The target was a DUF3173 domain-containing protein from Bacillota.

Target sequence: MKPMVNYKDLIRLGFKEHQARDIIHQAKINLVEQGLPLYNGKRIGVVPVRAVEKIVGFPLLKDGNDSIGKD

Starting minibinder: SMSREARRVLRRLRRFVRRLAKSPDPDIRDYAELLDGVYRYARRGLRGNREIAEQAIESYKLVIDMGEEMPDPAFKRYAKIDKKVLKVIEKDLQ

Structure prediction before any mutation:
Amino acid sequence: MKPMVNYKDLIRLGFKEHQARDIIHQAKINLVEQGLPLYNGKRIGVVPVRAVEKIVGFPLLKDGNDSIGKD
Amino acid sequence: SMSREARRVLRRLRRFVRRLAKSPDPDIRDYAELLDGVYRYARRGLRGNREIAEQAIESYKLVIDMGEEMPDPAFKRYAKIDKKVLKVIEKDLQ
Repeated sequence: MKPMVNYKDLIRLGFKEHQARDIIHQAKINLVEQGLPLYNGKRIGVVPVRAVEKIVGFPLLKDGNDSIGKD
Repeated sequence: SMSREARRVLRRLRRFVRRLAKSPDPDIRDYAELLDGVYRYARRGLRGNREIAEQAIESYKLVIDMGEEMPDPAFKRYAKIDKKVLKVIEKDLQ
């Protein structure tokens, strides 16, 4: 249950590398527009997972899906 | 201009970021990366740009919230440090 992700985390979740990098880039743009200027530029490669969920349109955190694959 | 207490707490935050950035744990290094961003904007804001300081405060709150959701219990200790720093920055802005 990691609340932040970078592009390598997205690759581990099954995204292709270019998709992962594009998603992180768009998430940073959205976060800057929301008033979080630390995301402007190349210094930060990790974003809140919620920002990624808004771009891809499905949850990545285990909230309602925490029981998937339970023993 | 920045108060003496705010200068002291920013130096504490900078040293904290440097320590976390050297961790072998990539999750701690990611957290340090976010804190470094907060530090840089807080310093700029408190040196004379209220809008930037307010943005740094909001960023810090988000970073603290993410840290508290991390499974490693060390992040509870980090959150205590971060909340103390945040309170001093908020007070200095008033």

All structures and changes in binding described here were predicted by computation, and none was measured.

The first mutant, E58K in the binder's helix 3, was favored by the calculation. Glutamate had only grazed target L36, whereas lysine lay against it and hydrogen-bonded to the backbone of target Q34. Lysine probably suited this spot because it combines a long aliphatic stem with a donor for a backbone carbonyl. This mutant became the template, the design on which further mutations were made.

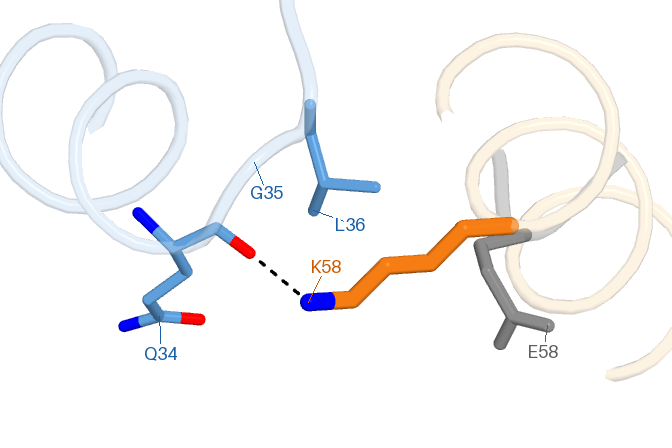
E58K beside target Q34, G35 and L36, with the old side chain in gray, the new one in orange and target residues in blue. These views use one predicted model apiece and draw its polar contacts as dashes; some don't hold up in repeat predictions, and the text doesn't count them.

G37M with P71F was predicted to weaken binding greatly. Binder G37, in helix 2, had been just within reach of target L38 and I44, and the binder's loop residue P71 had rested on target M1. The mutant could not be placed reliably on the target. Methionine may have needed room that glycine left free, although losing the proline could also have mattered.

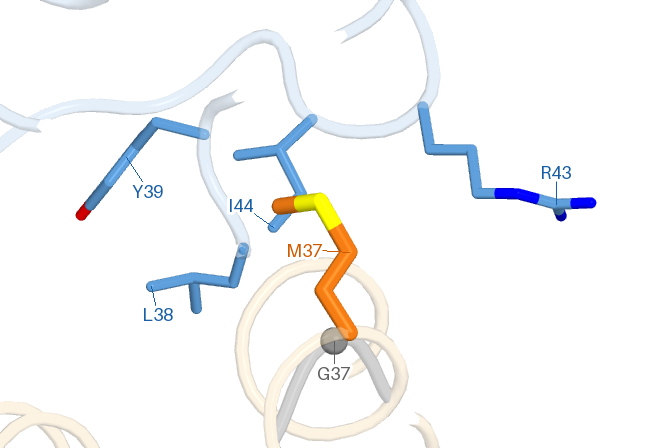
G37M, overlaid on the earlier design's pose, with target L38, Y39, R43 and I44.

For G37Q with E69K, predicted affinity was much lower, and no dependable complex emerged. Glutamine put a polar side chain near target L38 and I44, while lysine reversed the charge of a helix 3 residue that had touched target P3. Crowding at binder position 37 would fit both this mutant and the previous one, but neither isolated it.

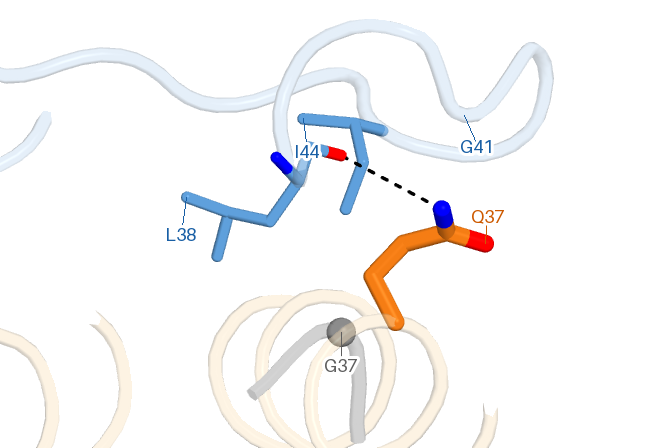
G37Q with target L38, G41 and I44.

V9A with E33Q was strongly favored by the calculation. Binder position 9, in helix 1, made no lasting target contact as either residue. In helix 2, Q33 kept the glutamate's hydrogen bond to the backbone of target G45 but no longer leaned on target I44. Binder D30 exchanged its salt bridge with target K2 for a hydrogen bond to target N6, and binder L62 settled against target L36. A neutral amide may sit more comfortably than a carboxylate against the backbone here, though V9A could have contributed indirectly. Both mutations entered the template.

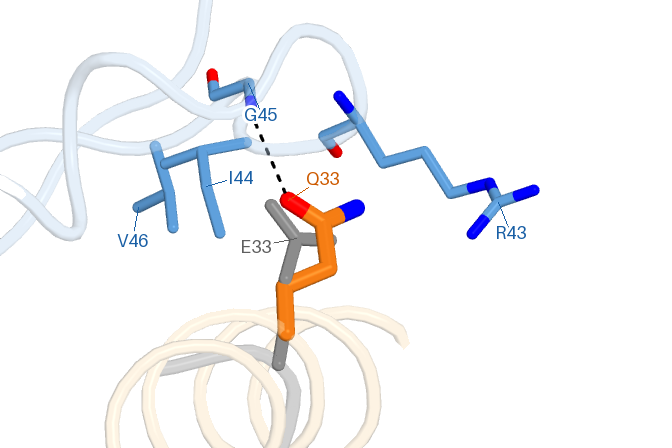
E33Q with target R43, I44, G45 and V46.

K58R left predicted affinity about the same. Arginine preserved lysine's contacts with target Q34 and L36 and added a hydrogen bond to the backbone of target G35. The extra bond brought no evident benefit, suggesting that either long, basic side chain met the needs of this site. The template kept K58.

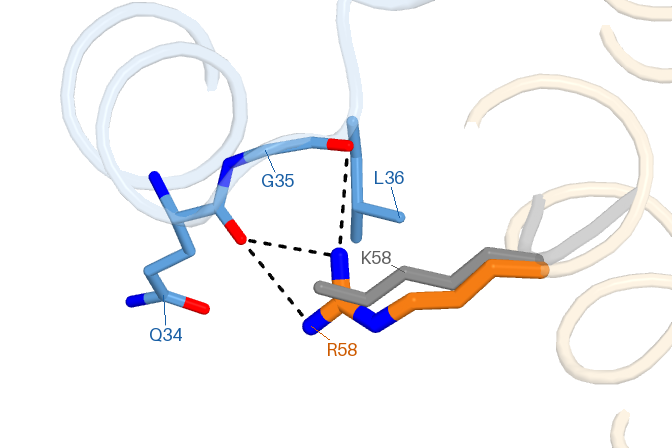
K58R with target Q34, G35 and L36.

The calculation was similarly indifferent to E69H. Histidine only brushed target P3, where glutamate had made firmer contact. Meanwhile binder P71 came to rest on target K2, and binder M66 lost touch with target M4. These shifts may have offset each other, and the mutation was not retained.

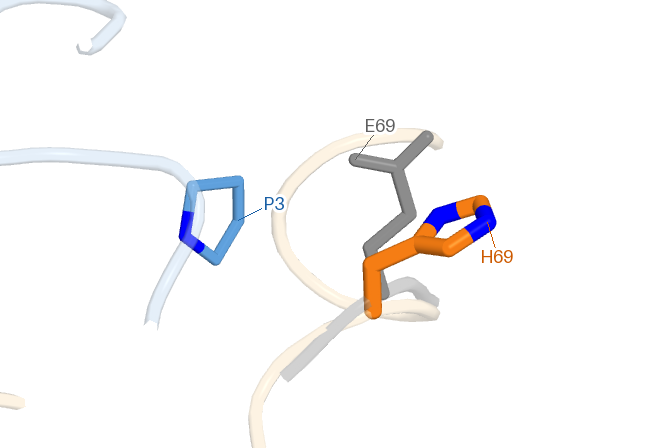
E69H with target P3.

E51K with I52L, near the start of helix 3, was predicted to strengthen binding. Binder position 51 had no persistent target contact before or after, while L52 came lightly against target P37, which isoleucine had not steadily reached. Binder Q33 also gained contact with target I44, and binder Q55 with target G35. Leucine's different branching may have improved the fit, but its effect could not be separated from the charge reversal next door. The pair was carried forward.

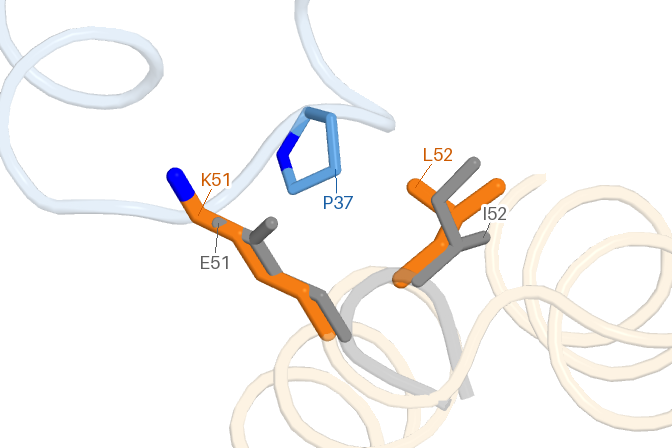
I52L and E51K with target P37.

Predicted affinity fell sharply with D27Y and M66I. In the template, binder D27 in helix 2 formed a salt bridge with target K2, and binder M66 in helix 3 nestled among target P3, M4 and P48. The mutant had no well-defined binding mode. Tyrosine could not supply the negative charge, and a shorter, β-branched isoleucine may not have followed methionine's path, so either change could have been responsible.

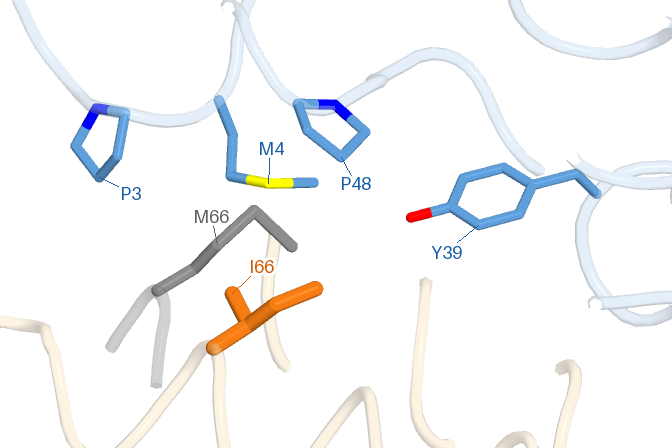
M66I with target P3, M4, Y39 and P48.

M66I with M70R was heavily disfavored by the calculation, which again found no convincing placement. Binder M70, in the loop after helix 3, had lain across target K2, P3 and M4, adjoining the patch covered by M66. Arginine would have brought positive charge to a largely nonpolar surface beside a lysine, a plausible penalty on top of any from the isoleucine.

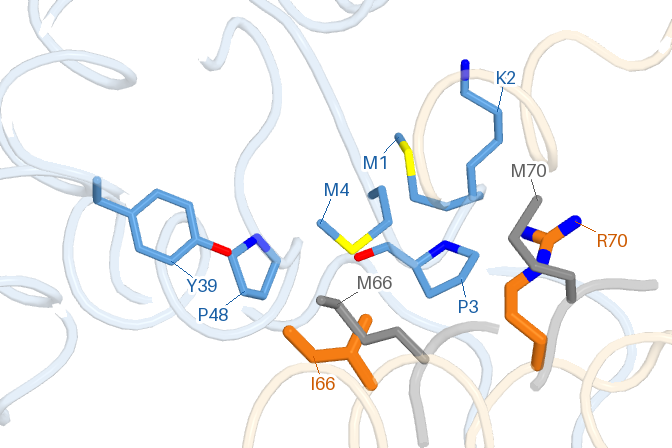
M66I and M70R with target M1, K2, P3, M4, Y39 and P48.

D27V with M66F was predicted to weaken binding severely, and the position of the binder was left uncertain. Valine removed the charge that paired with target K2, while phenylalanine set a rigid ring where methionine had fitted among target P3, M4 and P48. Hydrophobicity alone may not have been enough at binder position 66, though the lost salt bridge confounded that reading.

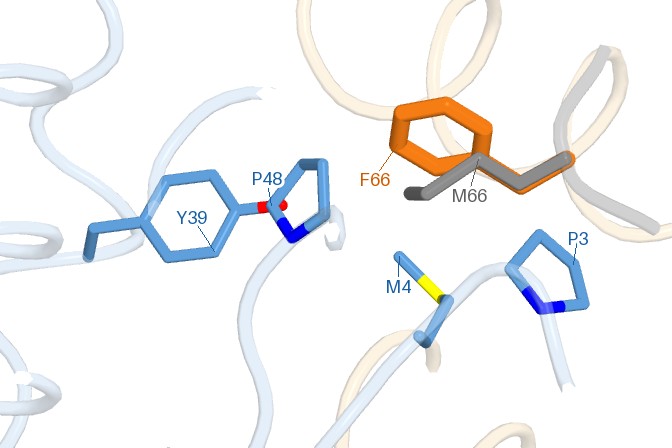
M66F with target P3, M4, Y39 and P48.

With S59G and E69N, both in helix 3, predicted affinity was higher. Serine had skimmed target L36, P37 and L38, and glycine stayed in light contact with L36 and L38 only. Asparagine loosened the contact with target P3, and binder P71 moved against target K2. Binder Q33 and L34 both withdrew from target I44, and binder Y41 lost its hydrogen bond to the backbone of target P37. With more lost than gained, the contacts did not explain the improvement. Both mutations joined the template.

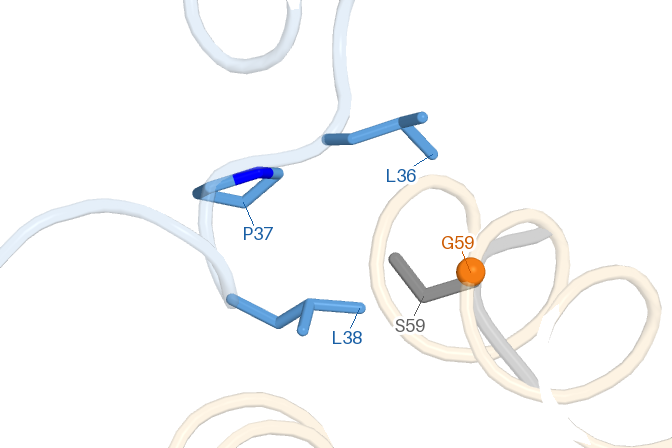
S59G with target L36, P37 and L38.

The calculation strongly disfavored D30Q with M66A and gave no trustworthy complex. Binder D30, in helix 2, had hydrogen-bonded to target N6 and rested on target V46, though it sat near the like charge of target D9. Glutamine would have removed that repulsion, but alanine gave up most of the side chain that covered target P3, M4 and P48. Any benefit of the neutral amide could therefore have been masked.

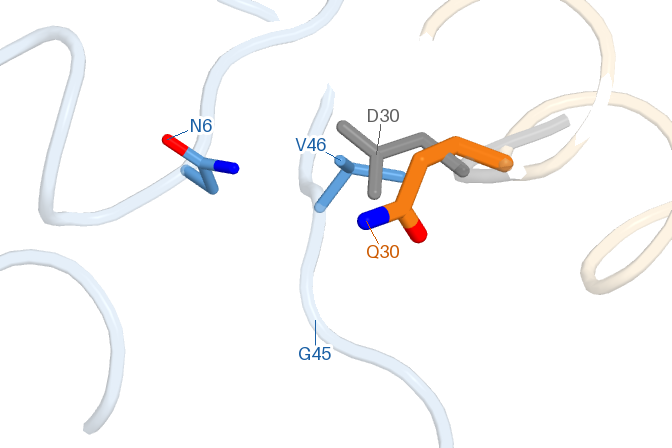
D30Q with target N6, G45 and V46.

G37I with L62M gave a much lower predicted affinity. Binder G37 had been close to target L38, and binder L62, in helix 3, had leaned on target L36. The mutant's contacts could not be read because its placement was unreliable. Methionine is a fairly conservative replacement for leucine, so suspicion fell more on bulk at position 37, as with the methionine and glutamine tried there.

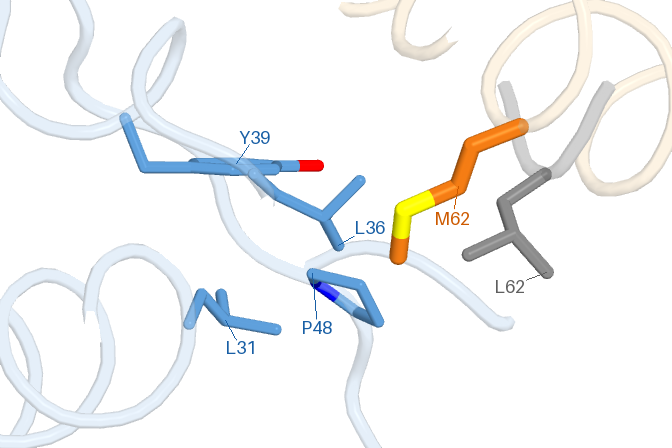
L62M with target L31, L36, Y39 and P48.

Y41W with Q55K was predicted to bind far more weakly, with no clear docking arrangement. The original binder residues flanked target P37, with Y41 from helix 2 also touching target L38 and Q55 from helix 3 also touching target G35. A larger ring or a new charge could each have disturbed the fit around that proline.

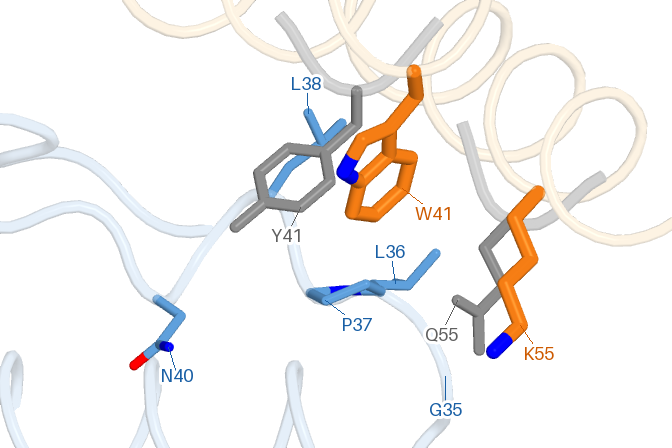
Y41W and Q55K with target G35, L36, P37, L38 and N40.

Q33L with R40A, both in helix 2, was markedly disfavored by the calculation. Leucine lost the hydrogen bond to the backbone of target G45 and lay against target R43 instead. Binder R40 had rested on that same arginine despite their like charges, and alanine made no steady contact. Elsewhere, binder L34 shifted from target M4 to I44, binder L52 left target P37, binder F75 reached target M4, and binder Y41 regained its backbone hydrogen bond to target P37. These gains apparently did not make up for what the two polar side chains had provided.

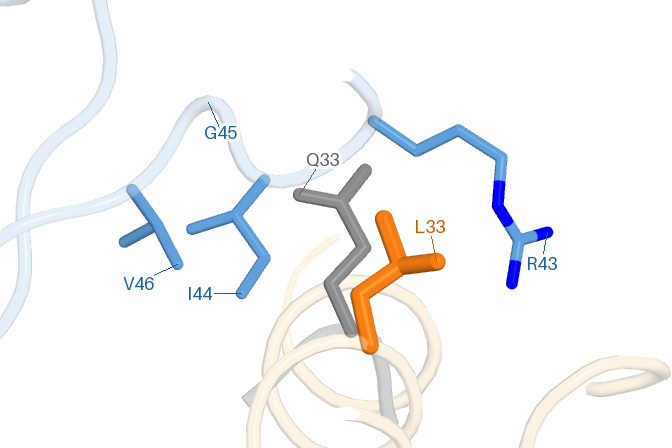
Q33L with target R43, I44, G45 and V46.

For L34Y with R40Q, predicted affinity dropped steeply and the complex was poorly defined. Binder L34, in helix 2, had occupied a hydrophobic patch formed by target M4, Y39 and V46, where tyrosine may have been too large. Glutamine removed the like-charge pairing with target R43, but may also have given up arginine's contact with it.

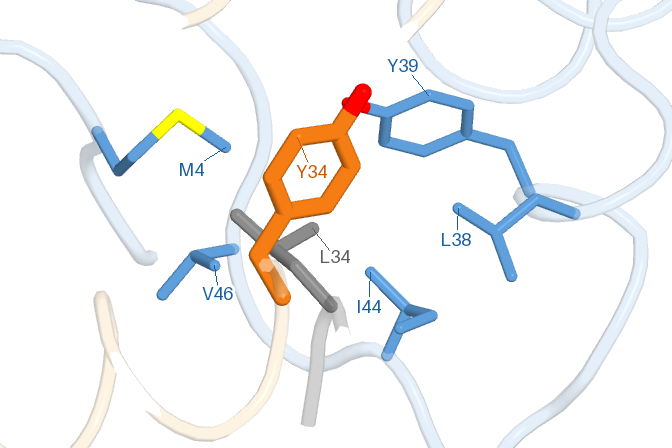
L34Y with target M4, L38, Y39, I44 and V46.

Y31R with D36S was predicted to weaken binding substantially. In the binder's helix 2, Y31 had made only glancing contact with target M4, as had D36 with target R43, and neither replacement engaged the target consistently. Binder P71 also lost contact with target K2, and binder D30 moved away from target D9. Such small changes did not readily account for so large an effect. Losing an acid near target R43 or disturbing the binder's own fold might have contributed.

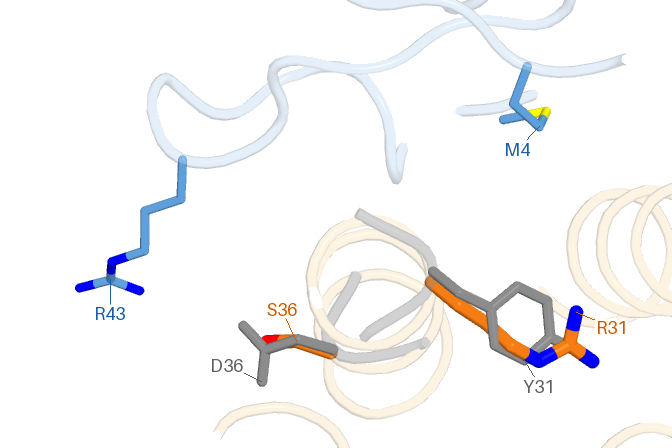
D36S and Y31R with target M4 and R43.

D30E with L62F was strongly disfavored by the calculation, although both new side chains gained contacts. Glutamate kept those with target N6 and V46, formed a salt bridge with target K2 and no longer sat near target D9. Phenylalanine reached beyond target L36 to Y39 and P48. However, binder L34, L52 and Q55 lost their respective contacts with target M4, P37 and G35. The larger side chains may have improved their own surroundings while displacing the rest of the interface.

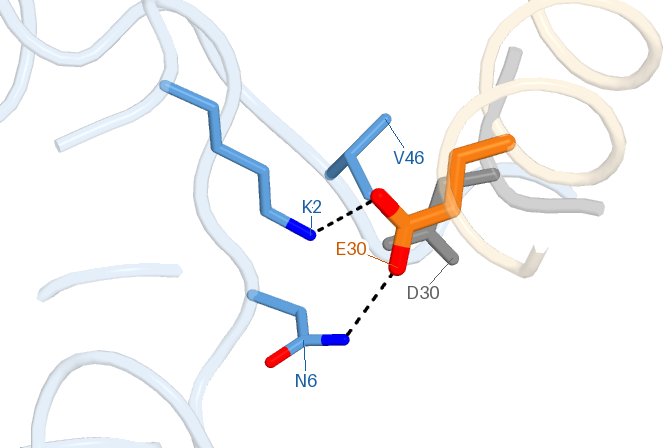
D30E with target K2, N6 and V46.

Predicted affinity was far lower for L62R with V63E, and no credible binding mode was found. In helix 3, binder L62 had lain against target L36, and binder V63 had lightly touched target L38. Placing charges against these leucines probably carried a desolvation cost, though neither mutation was tested alone.

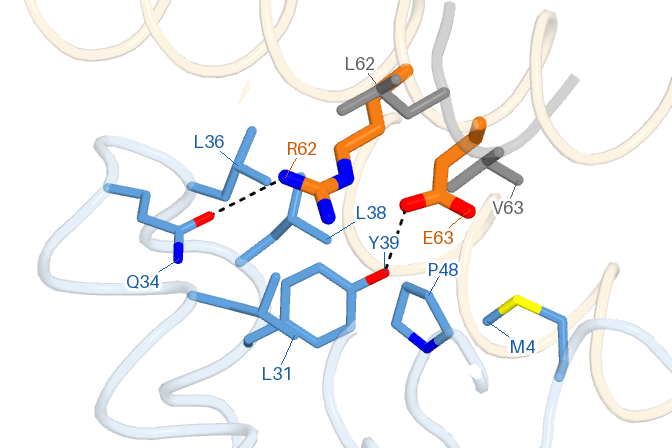
L62R and V63E with target M4, L31, Q34, L36, L38, Y39 and P48.

The best design overall was the template carrying V9A, E33Q, E51K, I52L, E58K, S59G and E69N. Its interface was modelled with confidence, and its predicted affinity was much higher than that of the starting design.

Final sequence: SMSREARRALRRLRRFVRRLAKSPDPDIRDYAQLLDGVYRYARRGLRGNRKLAEQAIKGYKLVIDMGENMPDPAFKRYAKIDKKVLKVIEKDLQ

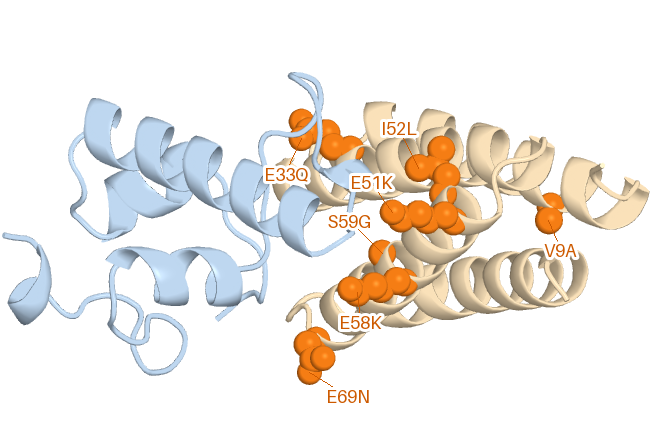
The final complex, with the target in pale blue, the binder in pale orange and side chains that differ from the start as orange spheres.

The predictions favored a binder that covered the target's nonpolar patches with closely fitting side chains. Binder M66 and M70 spanned target P3 and M4, L34 met target M4, Y39 and V46, and L62 lay on target L36, while Y41, L52 and Q55 surrounded target P37. Around these, the calculation favored an acid at binder position 27 for target K2, aspartate at 30 for target N6, glutamine at 33 for the target G45 backbone, and lysine or arginine at 58 for the target Q34 backbone. Binder R40 remained against target R43, and glycines at 37 and 59 left room near target L38.

The calculation disfavored mutants that added bulk at binder positions 34, 37 or 41, replaced M66, L62, D27 or R40, or put charge against the nonpolar patches. The same held for the one that changed the peripheral Y31 and D36. All of these were double mutants, so each single position remains a caution rather than a proven requirement. Overall, the predictions favored modest changes around an intact hydrophobic center, and extra contacts alone were a poor guide to predicted affinity.